The starting design is a 74-residue minibinder that lays two helices against its target, a putative transcriptional regulator from Gammaproteobacteria. All structures and binding effects described here are computed predictions, not laboratory measurements.

Target sequence: MDLGQRVARVKQQNIALKPKEFQLLLLLVQNQGRVFHRDELLNKIWGYEAFPSTRTVDNHILHLRQKLPSLNIETHRGVGYRLREEQK

Starting design: QASSSSRSKRRLMEIIHSAAANFHEQVLEEIEEALERGDEDEIREALEDLIEIGREYREPMEQLEREEREEQQQ

A model of the two together, with the target as the first chain:
């Protein structure tokens, strides 16, 4: 049995995102180029019950950037975020 | 030009697939455990979760595939 090959495949196959990080990623991917307001992201991903802070959105964006450094997630200061389709 | 944008979309599809696979593996483990216990309700619930995960990412993936195809064909 070639354990070295199995370990390499497992490490390359899976990206461990938390559920809300995955939902945020999917929303941004479906709407590339669209600037989402932070309140809009909060409502769409976490729902409208008793607003958690928009800081929650910022933290999830930070985690997405850390886990997926090749993504071009732009900060639009005072507004929110967008995923750009950039190649460099 | 188009190939650069198409590679970006293919990379996004790979990322989504990898994340979804992680969730699928978790649910598959739950199914295996429920089978050992012989609990049909637990098995049914886990299968419903697996189906829901697939539905959640299917449309984003299909959209990226369409966009990639259109950019290559110009």
């Amino acid at each position: 049995m070639d354990l070295g090959q199995r370990v390499a495949r497992v490490k390359q196959q899976n990206i461990a995102l938390k559920p809300k990080e995955f939902q945020l990623l999917l929303l941004l991917v479906q709407n590339q180029g669209r600037v989402f307001h932070r309140d809009e992201l909060l409502n769409k991903i976490w729902g409208y019950e008793a607003f958690p802070s928009t800081r929650t959105v910022d933290n999830h964006i930070l985690h997405l950037r850390q886990k997926l450094p090749s993504l071009n997630i732009e900060t639009h200061r005072g507004v929110g975020y967008r995923l750009r389709e950039e190649q460099k | 030009q188009a190939s650069s944008s198409s590679r970006s979309k293919r990379r996004l599809m790979e990322i989504i697939h990898s994340a979804a696979a992680n969730f699928h593996e978790q649910v598959l483990e739950e199914i295996e455990e429920a089978l050992e216990r012989g609990d049909e309700d637990e098995i049914r619930e886990a299968l419903e979760d697996l189906i829901e995960i697939g539905r959640e990412y299917r449309e984003p993936m299909e959209q990226l595939e369409r966009e990639e195809r259109e950019e290559q064909q110009q």

On the binder's first helix, I15, I16, A19 and F23 cover a nonpolar surface formed by target I15, L17, P19, F22, L26, V29 and L68. The second helix rests against target L26, V29 and Q30. Each trial alters the template, the best design so far. Residues belong to the binder unless marked as the target's.

## Trial 1: S4N+F23W+P60Y+E67H

The S4N+F23W+P60Y+E67H variant is predicted to perform worse than the template, and cannot be placed reliably. F23 originally meets target P19 and F22, while P60 meets target L26 and Q30. Larger rings may crowd these sites, although no substitution is isolated.

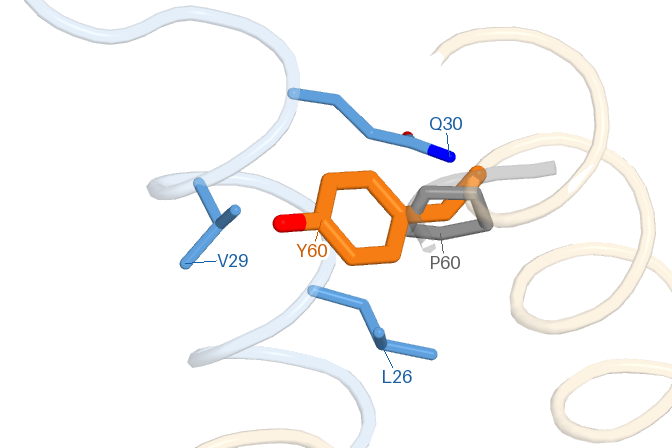
P60Y beside target L26, V29 and Q30, with the old side chain gray, the new one orange and target residues blue. Only one of the repeated predictions is pictured each time, with dashes for its possible hydrogen bonds; the text goes by what most predictions agree on, which may be fewer bonds.

## Trial 2: S5G+I16F+S18P+E25F

For predicted binding, S5G+I16F+S18P+E25F is strongly detrimental, leaving no dependable pose. Proline removes the S18 hydroxyl, which hydrogen-bonds to the target backbone at Q13, N14 and I15, and may distort the helix. Phenylalanine might also overfill the site of I16 against target F22, L26 and V29.

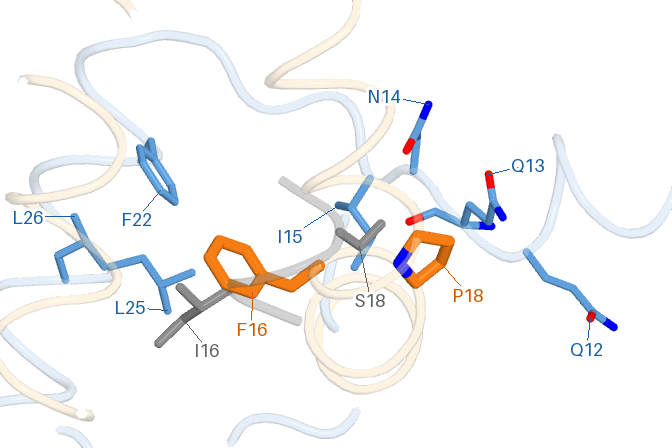
I16F and S18P, overlaid on the earlier pose, near target Q13, N14, F22 and L26.

## Trial 3: S18N

Following S18N, the target is expected to be bound less well than by the template. The new pose is uncertain, but asparagine, although polar, may be too long to reproduce serine's close hydrogen bonding to the target backbone.

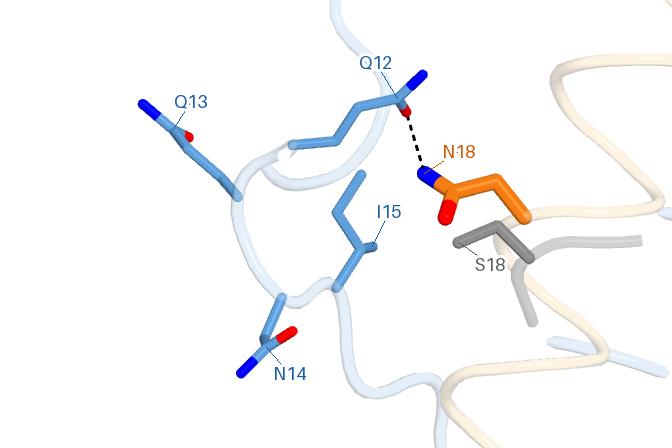
S18N beside target Q13, N14 and I15.

## Trial 4: S5V+L12I+F23M+Q63N

With S5V+L12I+F23M+Q63N, modelled binding deteriorates. M23 still meets target P19 and F22, while I12 and I15 gain packing on target V29 and L71, respectively. However, the shorter N63 loses the hydrogen bond to the backbone of target Q30, and K9 loses its salt bridge to target E85. These losses may outweigh the gains.

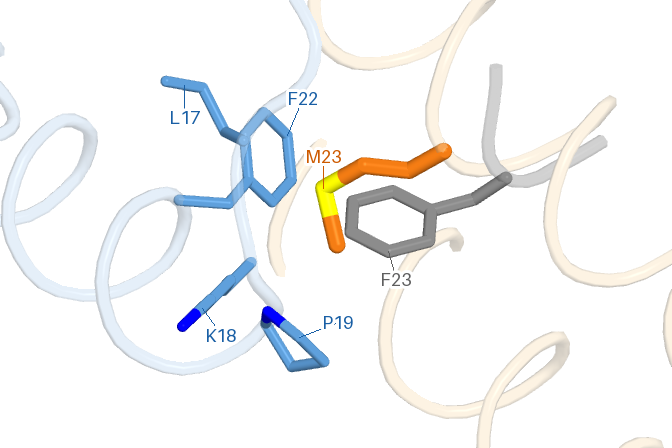
F23M beside target P19 and F22.

## Trial 5: Q63S

Q63S reduces predicted engagement of the target and leaves the pose unresolved. Q63 both lies against target Q30 and hydrogen-bonds to its backbone. Serine, like asparagine before it, probably lacks the reach.

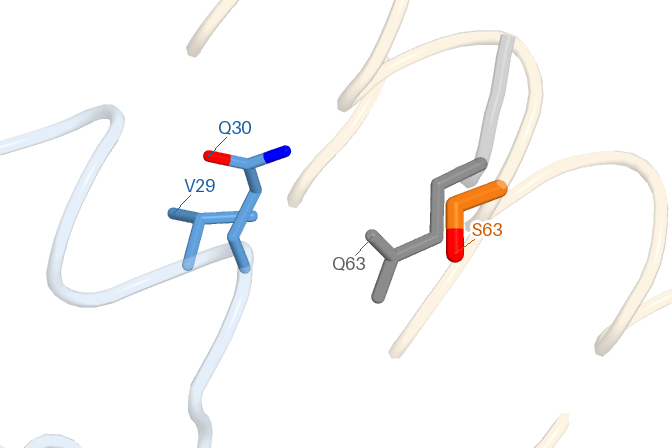
Q63S beside target V29 and Q30.

## Trial 6: R11Q+I15V+E56S+L64A

R11Q+I15V+E56S+L64A sends computed binding sharply downward, and no reliable placement emerges. I15 ordinarily contacts target I15 and L68, and L64 contacts target V29. Trimming both plausibly weakens the nonpolar interface, though the two peripheral substitutions may contribute.

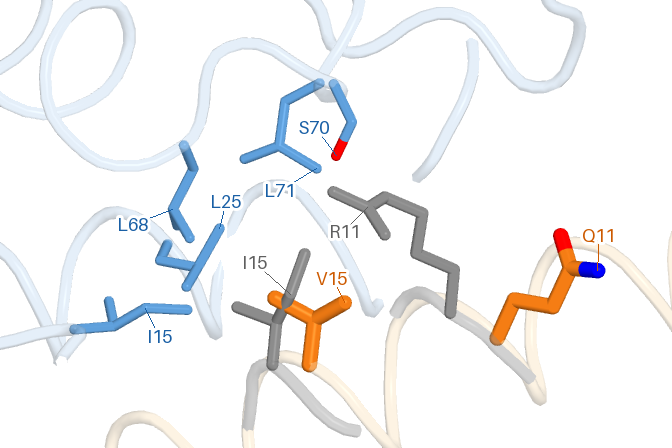
I15V and R11Q near target I15, L68 and S70.

## Trial 7: E56R

The E56R variant is predicted to perform far worse than the template, with no settled pose. E56 only grazes target Q23 and L26, so its contacts do not explain so large a loss. A long, positively charged side chain may be unwelcome here.

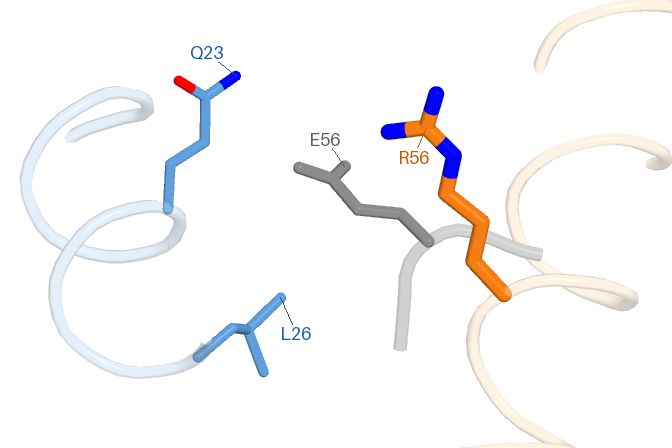
E56R, overlaid on the earlier pose, beside target Q23 and L26.

## Trial 8: I15L

For modelled binding, I15L is highly detrimental, and the complex becomes uncertain. Leucine preserves size and hydrophobicity but moves the branch point, suggesting that the fit against target I15 and L68 depends on shape.

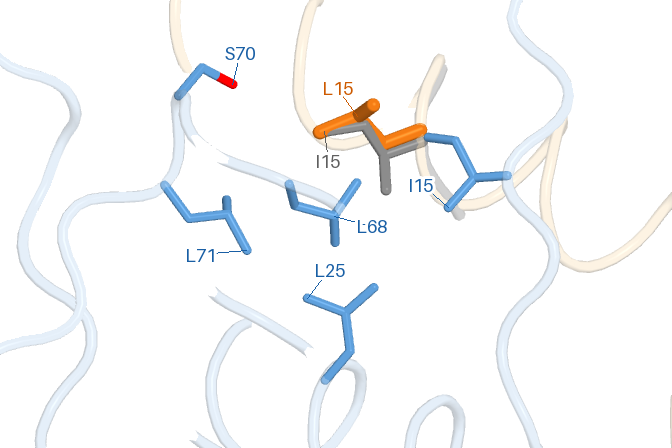
I15L near target I15, L68 and L71.

## Trial 9: E59M

After E59M, binding is expected to be weaker than with the template. Both side chains merely brush target Q30 from the second helix, so the contacts leave the decline unexplained.

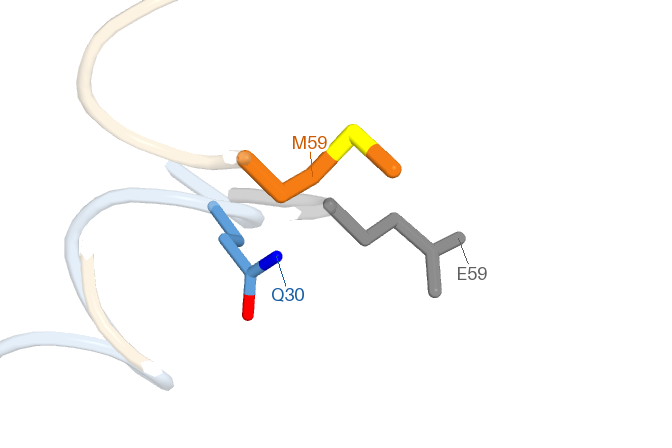
E59M beside target Q30.

## Trial 10: S4I+I15M+A21L+P60F

With S4I+I15M+A21L+P60F, predicted binding deteriorates greatly and the binder has no clear position. Methionine changes the shape presented to target I15 and L68, while phenylalanine adds bulk beside target L26 and Q30. Both echo earlier losses, but their effects cannot be separated.

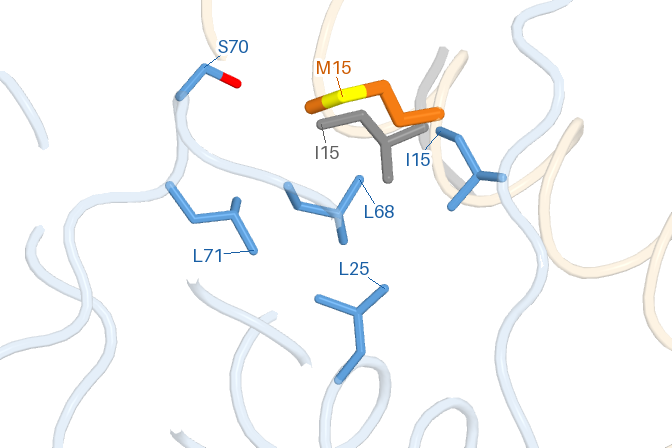
I15M near target I15, L68 and L71.

## Trial 11: S8Q

S8Q improves computed engagement of the target. Early in the first helix, serine scarcely reaches target E85 and E86. Glutamine lies against target E86 and hydrogen-bonds to the backbone of target R84 and E86, so its longer reach appears to secure this terminal loop. S8Q enters the template.

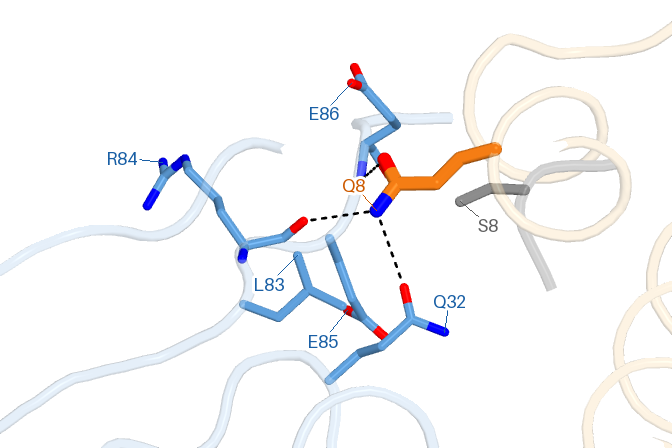
S8Q beside target R84, E85 and E86.

## Trial 12: S18D+A21D+E25D+L28M

Predicted binding falls steeply with S18D+A21D+E25D+L28M, and the pose is undetermined. In the template, S18 hydrogen-bonds to the backbone of target Q13 and I15, while A21 and E25 skim target N14. Charged aspartate cannot replace serine as a donor, and three aspartates may also destabilize the helix.

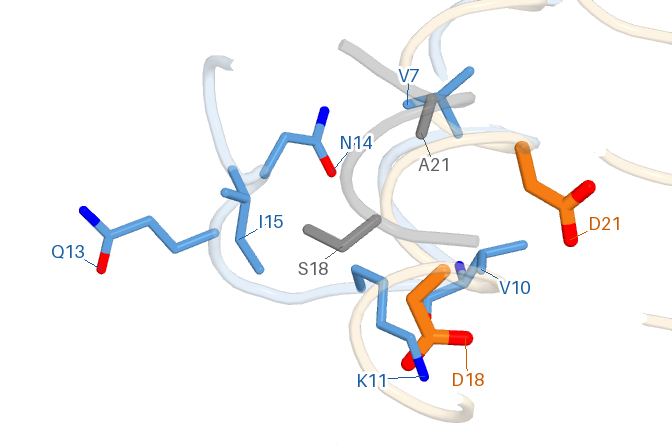
S18D and A21D, overlaid on the earlier pose, near target Q13, N14 and I15.

## Trial 13: K9A+I16N+L28V+E67W

The K9A+I16N+L28V+E67W variant is predicted to bind far worse than the template and lacks a trustworthy pose. Of the replaced residues, only I16 is firmly engaged in the current template, against target F22, L26 and V29. A polar amide on that hydrophobic patch is the likeliest cause.

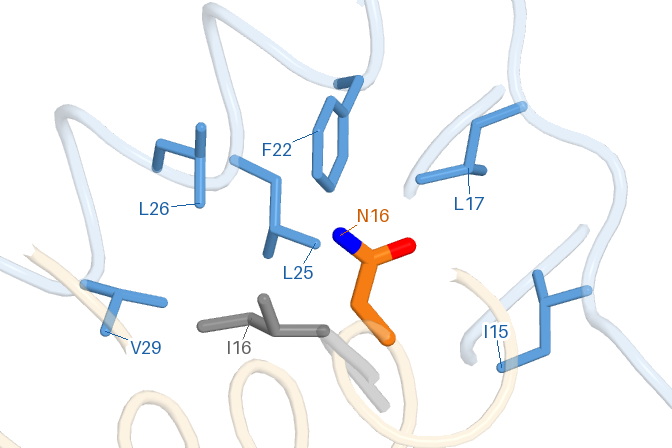
I16N, overlaid on the earlier pose, near target F22, L26 and V29.

## Trial 14: Q8R+H17R+A19I+L28M

For computed binding, Q8R+H17R+A19I+L28M is severely detrimental. Arginine may forfeit the hydrogen bonds from Q8 to target R84 and E86, while A19I enlarges a side chain facing target L17 and F22. With four changes and no credible pose, the cause remains open.

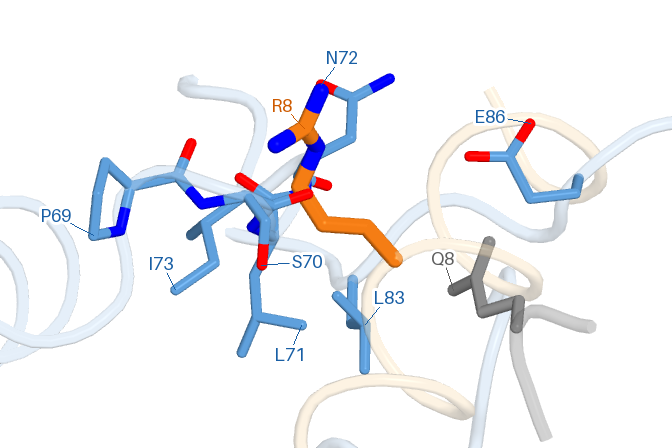
Q8R, overlaid on the earlier pose, near target L71, L83 and E86.

## Trial 15: H17R+S18K+A19V+N22T

Following H17R+S18K+A19V+N22T, much weaker binding is expected, and the placement is doubtful. S18, A19 and N22 together line the target stretch from Q13 to L17. Lysine may be too long for serine's site, and threonine may fit differently from asparagine, but neither is tested alone.

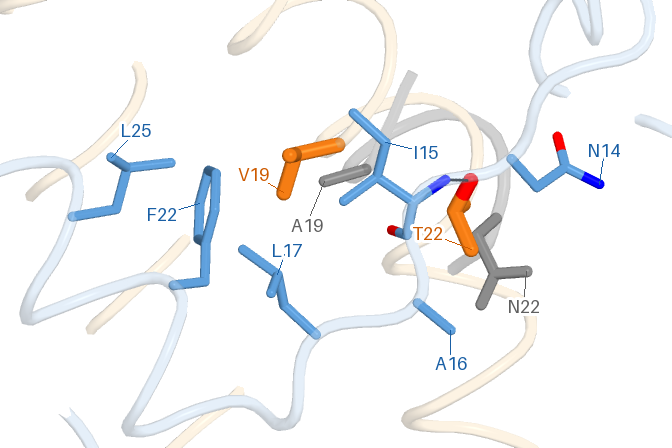
N22T and A19V near target N14, A16, L17 and F22.

## Trial 16: S4P

With S4P, modelled binding improves, and the substitution is carried forward. In the template, S4 hydrogen-bonds to the backbone of target Q87, whereas proline only brushes target E86 and Q87. The contacts therefore do not explain the gain, although proline may help order the start of the helix.

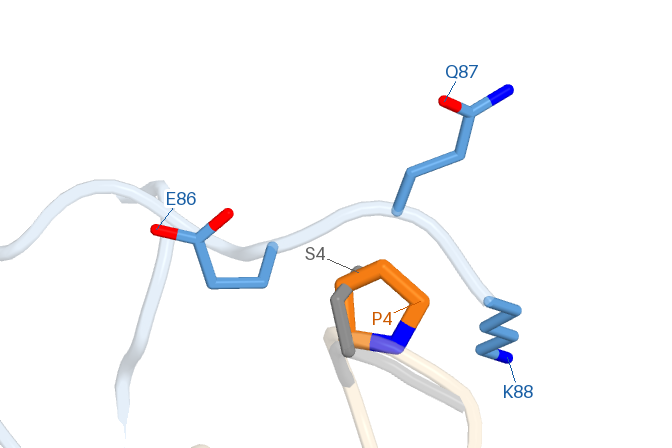
S4P beside target E86, Q87 and K88.

## Trial 17: N22V

N22V greatly reduces predicted engagement, leaving no well-defined complex. N22 lies along target N14, I15 and A16. Valine is nonpolar and branches close to the backbone, and either property could suit this loop poorly.

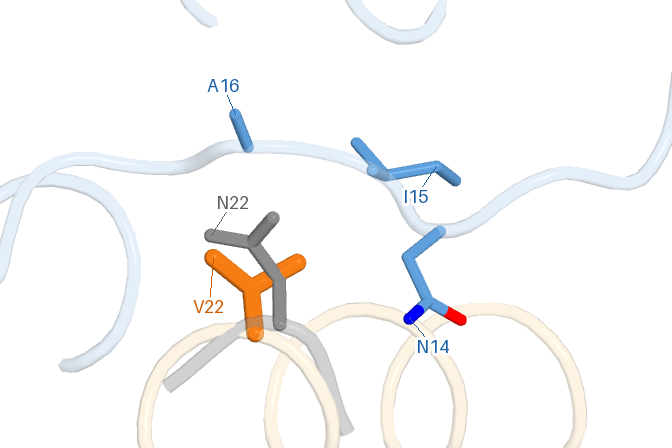
N22V beside target N14, I15 and A16.

## Trial 18: L12M+S18R+A19K+E25R

Computed binding drops sharply with L12M+S18R+A19K+E25R, and the pose is unreliable. Lysine brings charge toward hydrophobic target L17 and F22, and arginine replaces the serine bonded to the backbone of target I15. Either could be costly, as could disturbing L12 against target V29, L71 and L83.

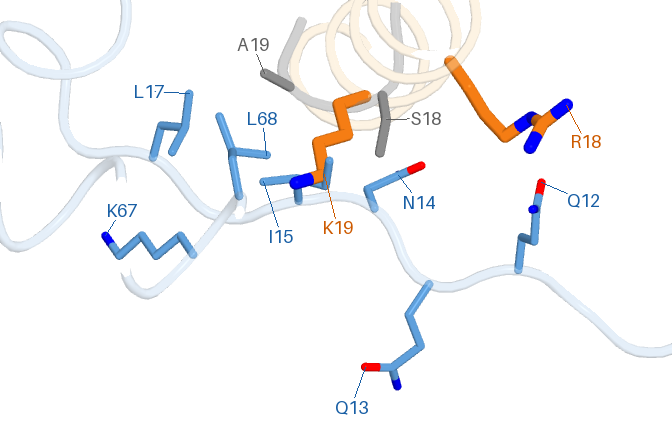
A19K and S18R, overlaid on the earlier pose, near target I15, L17 and L68.

## Trial 19: A19I+E32A+E56M+P60V

The A19I+E32A+E56M+P60V variant is predicted to perform better than the template, and all four substitutions are kept. I19 adds target I15 to its contacts with target L17 and F22. M56 trades a hydrogen bond to target Q23 for packing on target Q23, L26 and L27. V60 reaches target V29 as well as L26 and Q30, while A32 stays off the interface.

Elsewhere, I16, A20 and D49 gain contact with target V29, F22 and P19, respectively. Binder I15 loses its packing on target I15 and L71, and S18 loses its hydrogen bond. Broader nonpolar coverage probably outweighs these losses, though no single substitution can be credited. A19I, also present in trial 14, is evidently tolerated in this setting.

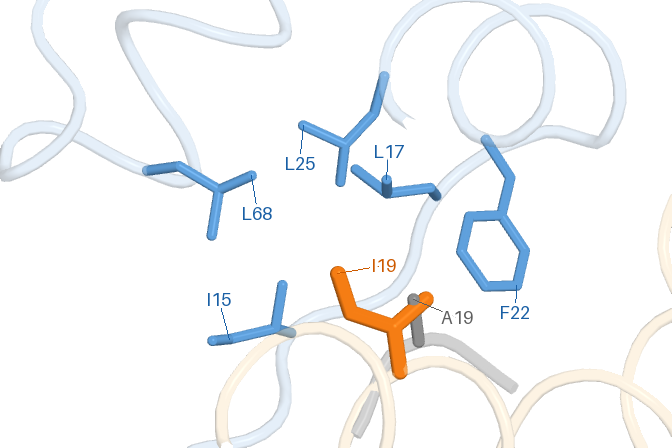
A19I near target I15, L17 and F22.

## The final design and what the predictions favor

The best design carries S4P+S8Q+A19I+E32A+E56M+P60V. It is predicted to bind far better than the starting design, with a confidently modelled interface.

Final design: QASPSSRQKRRLMEIIHSIAANFHEQVLEEIAEALERGDEDEIREALEDLIEIGRMYREVMEQLEREEREEQQQ

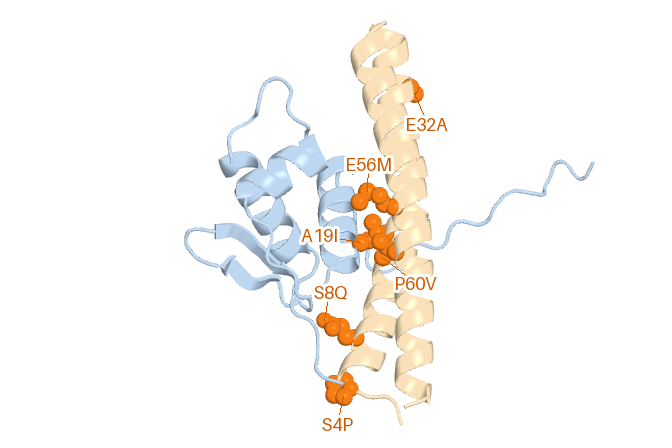
The final complex, with the target pale blue, the binder pale orange and side chains that differ from the start as orange spheres.

The predictions favor a closely fitted hydrophobic face centered on target F22, L26 and V29. The first helix supplies L12, I15, I16, I19, A20 and F23, and the second adds I53, M56, V60 and L64. Around this core, they favor polar side chains with enough reach, notably glutamines at 8 and 63 that bond to the target backbone. In the final model, K9 and D49 also form salt bridges with target E85 and K20, while Q26 and E59 hydrogen-bond to target L17 and Q30. Proline is preferred at 4, and serine at 18 and asparagine at 22 are best retained, although neither is a main contact in the final pose.

Single substitutions argue against leucine at 15, asparagine at 18, valine at 22, arginine at 56, methionine at 59 and serine at 63. Combined substitutions suggest, less firmly, avoiding aromatic bulk at 60 and polar or charged side chains at the core positions 16 and 19.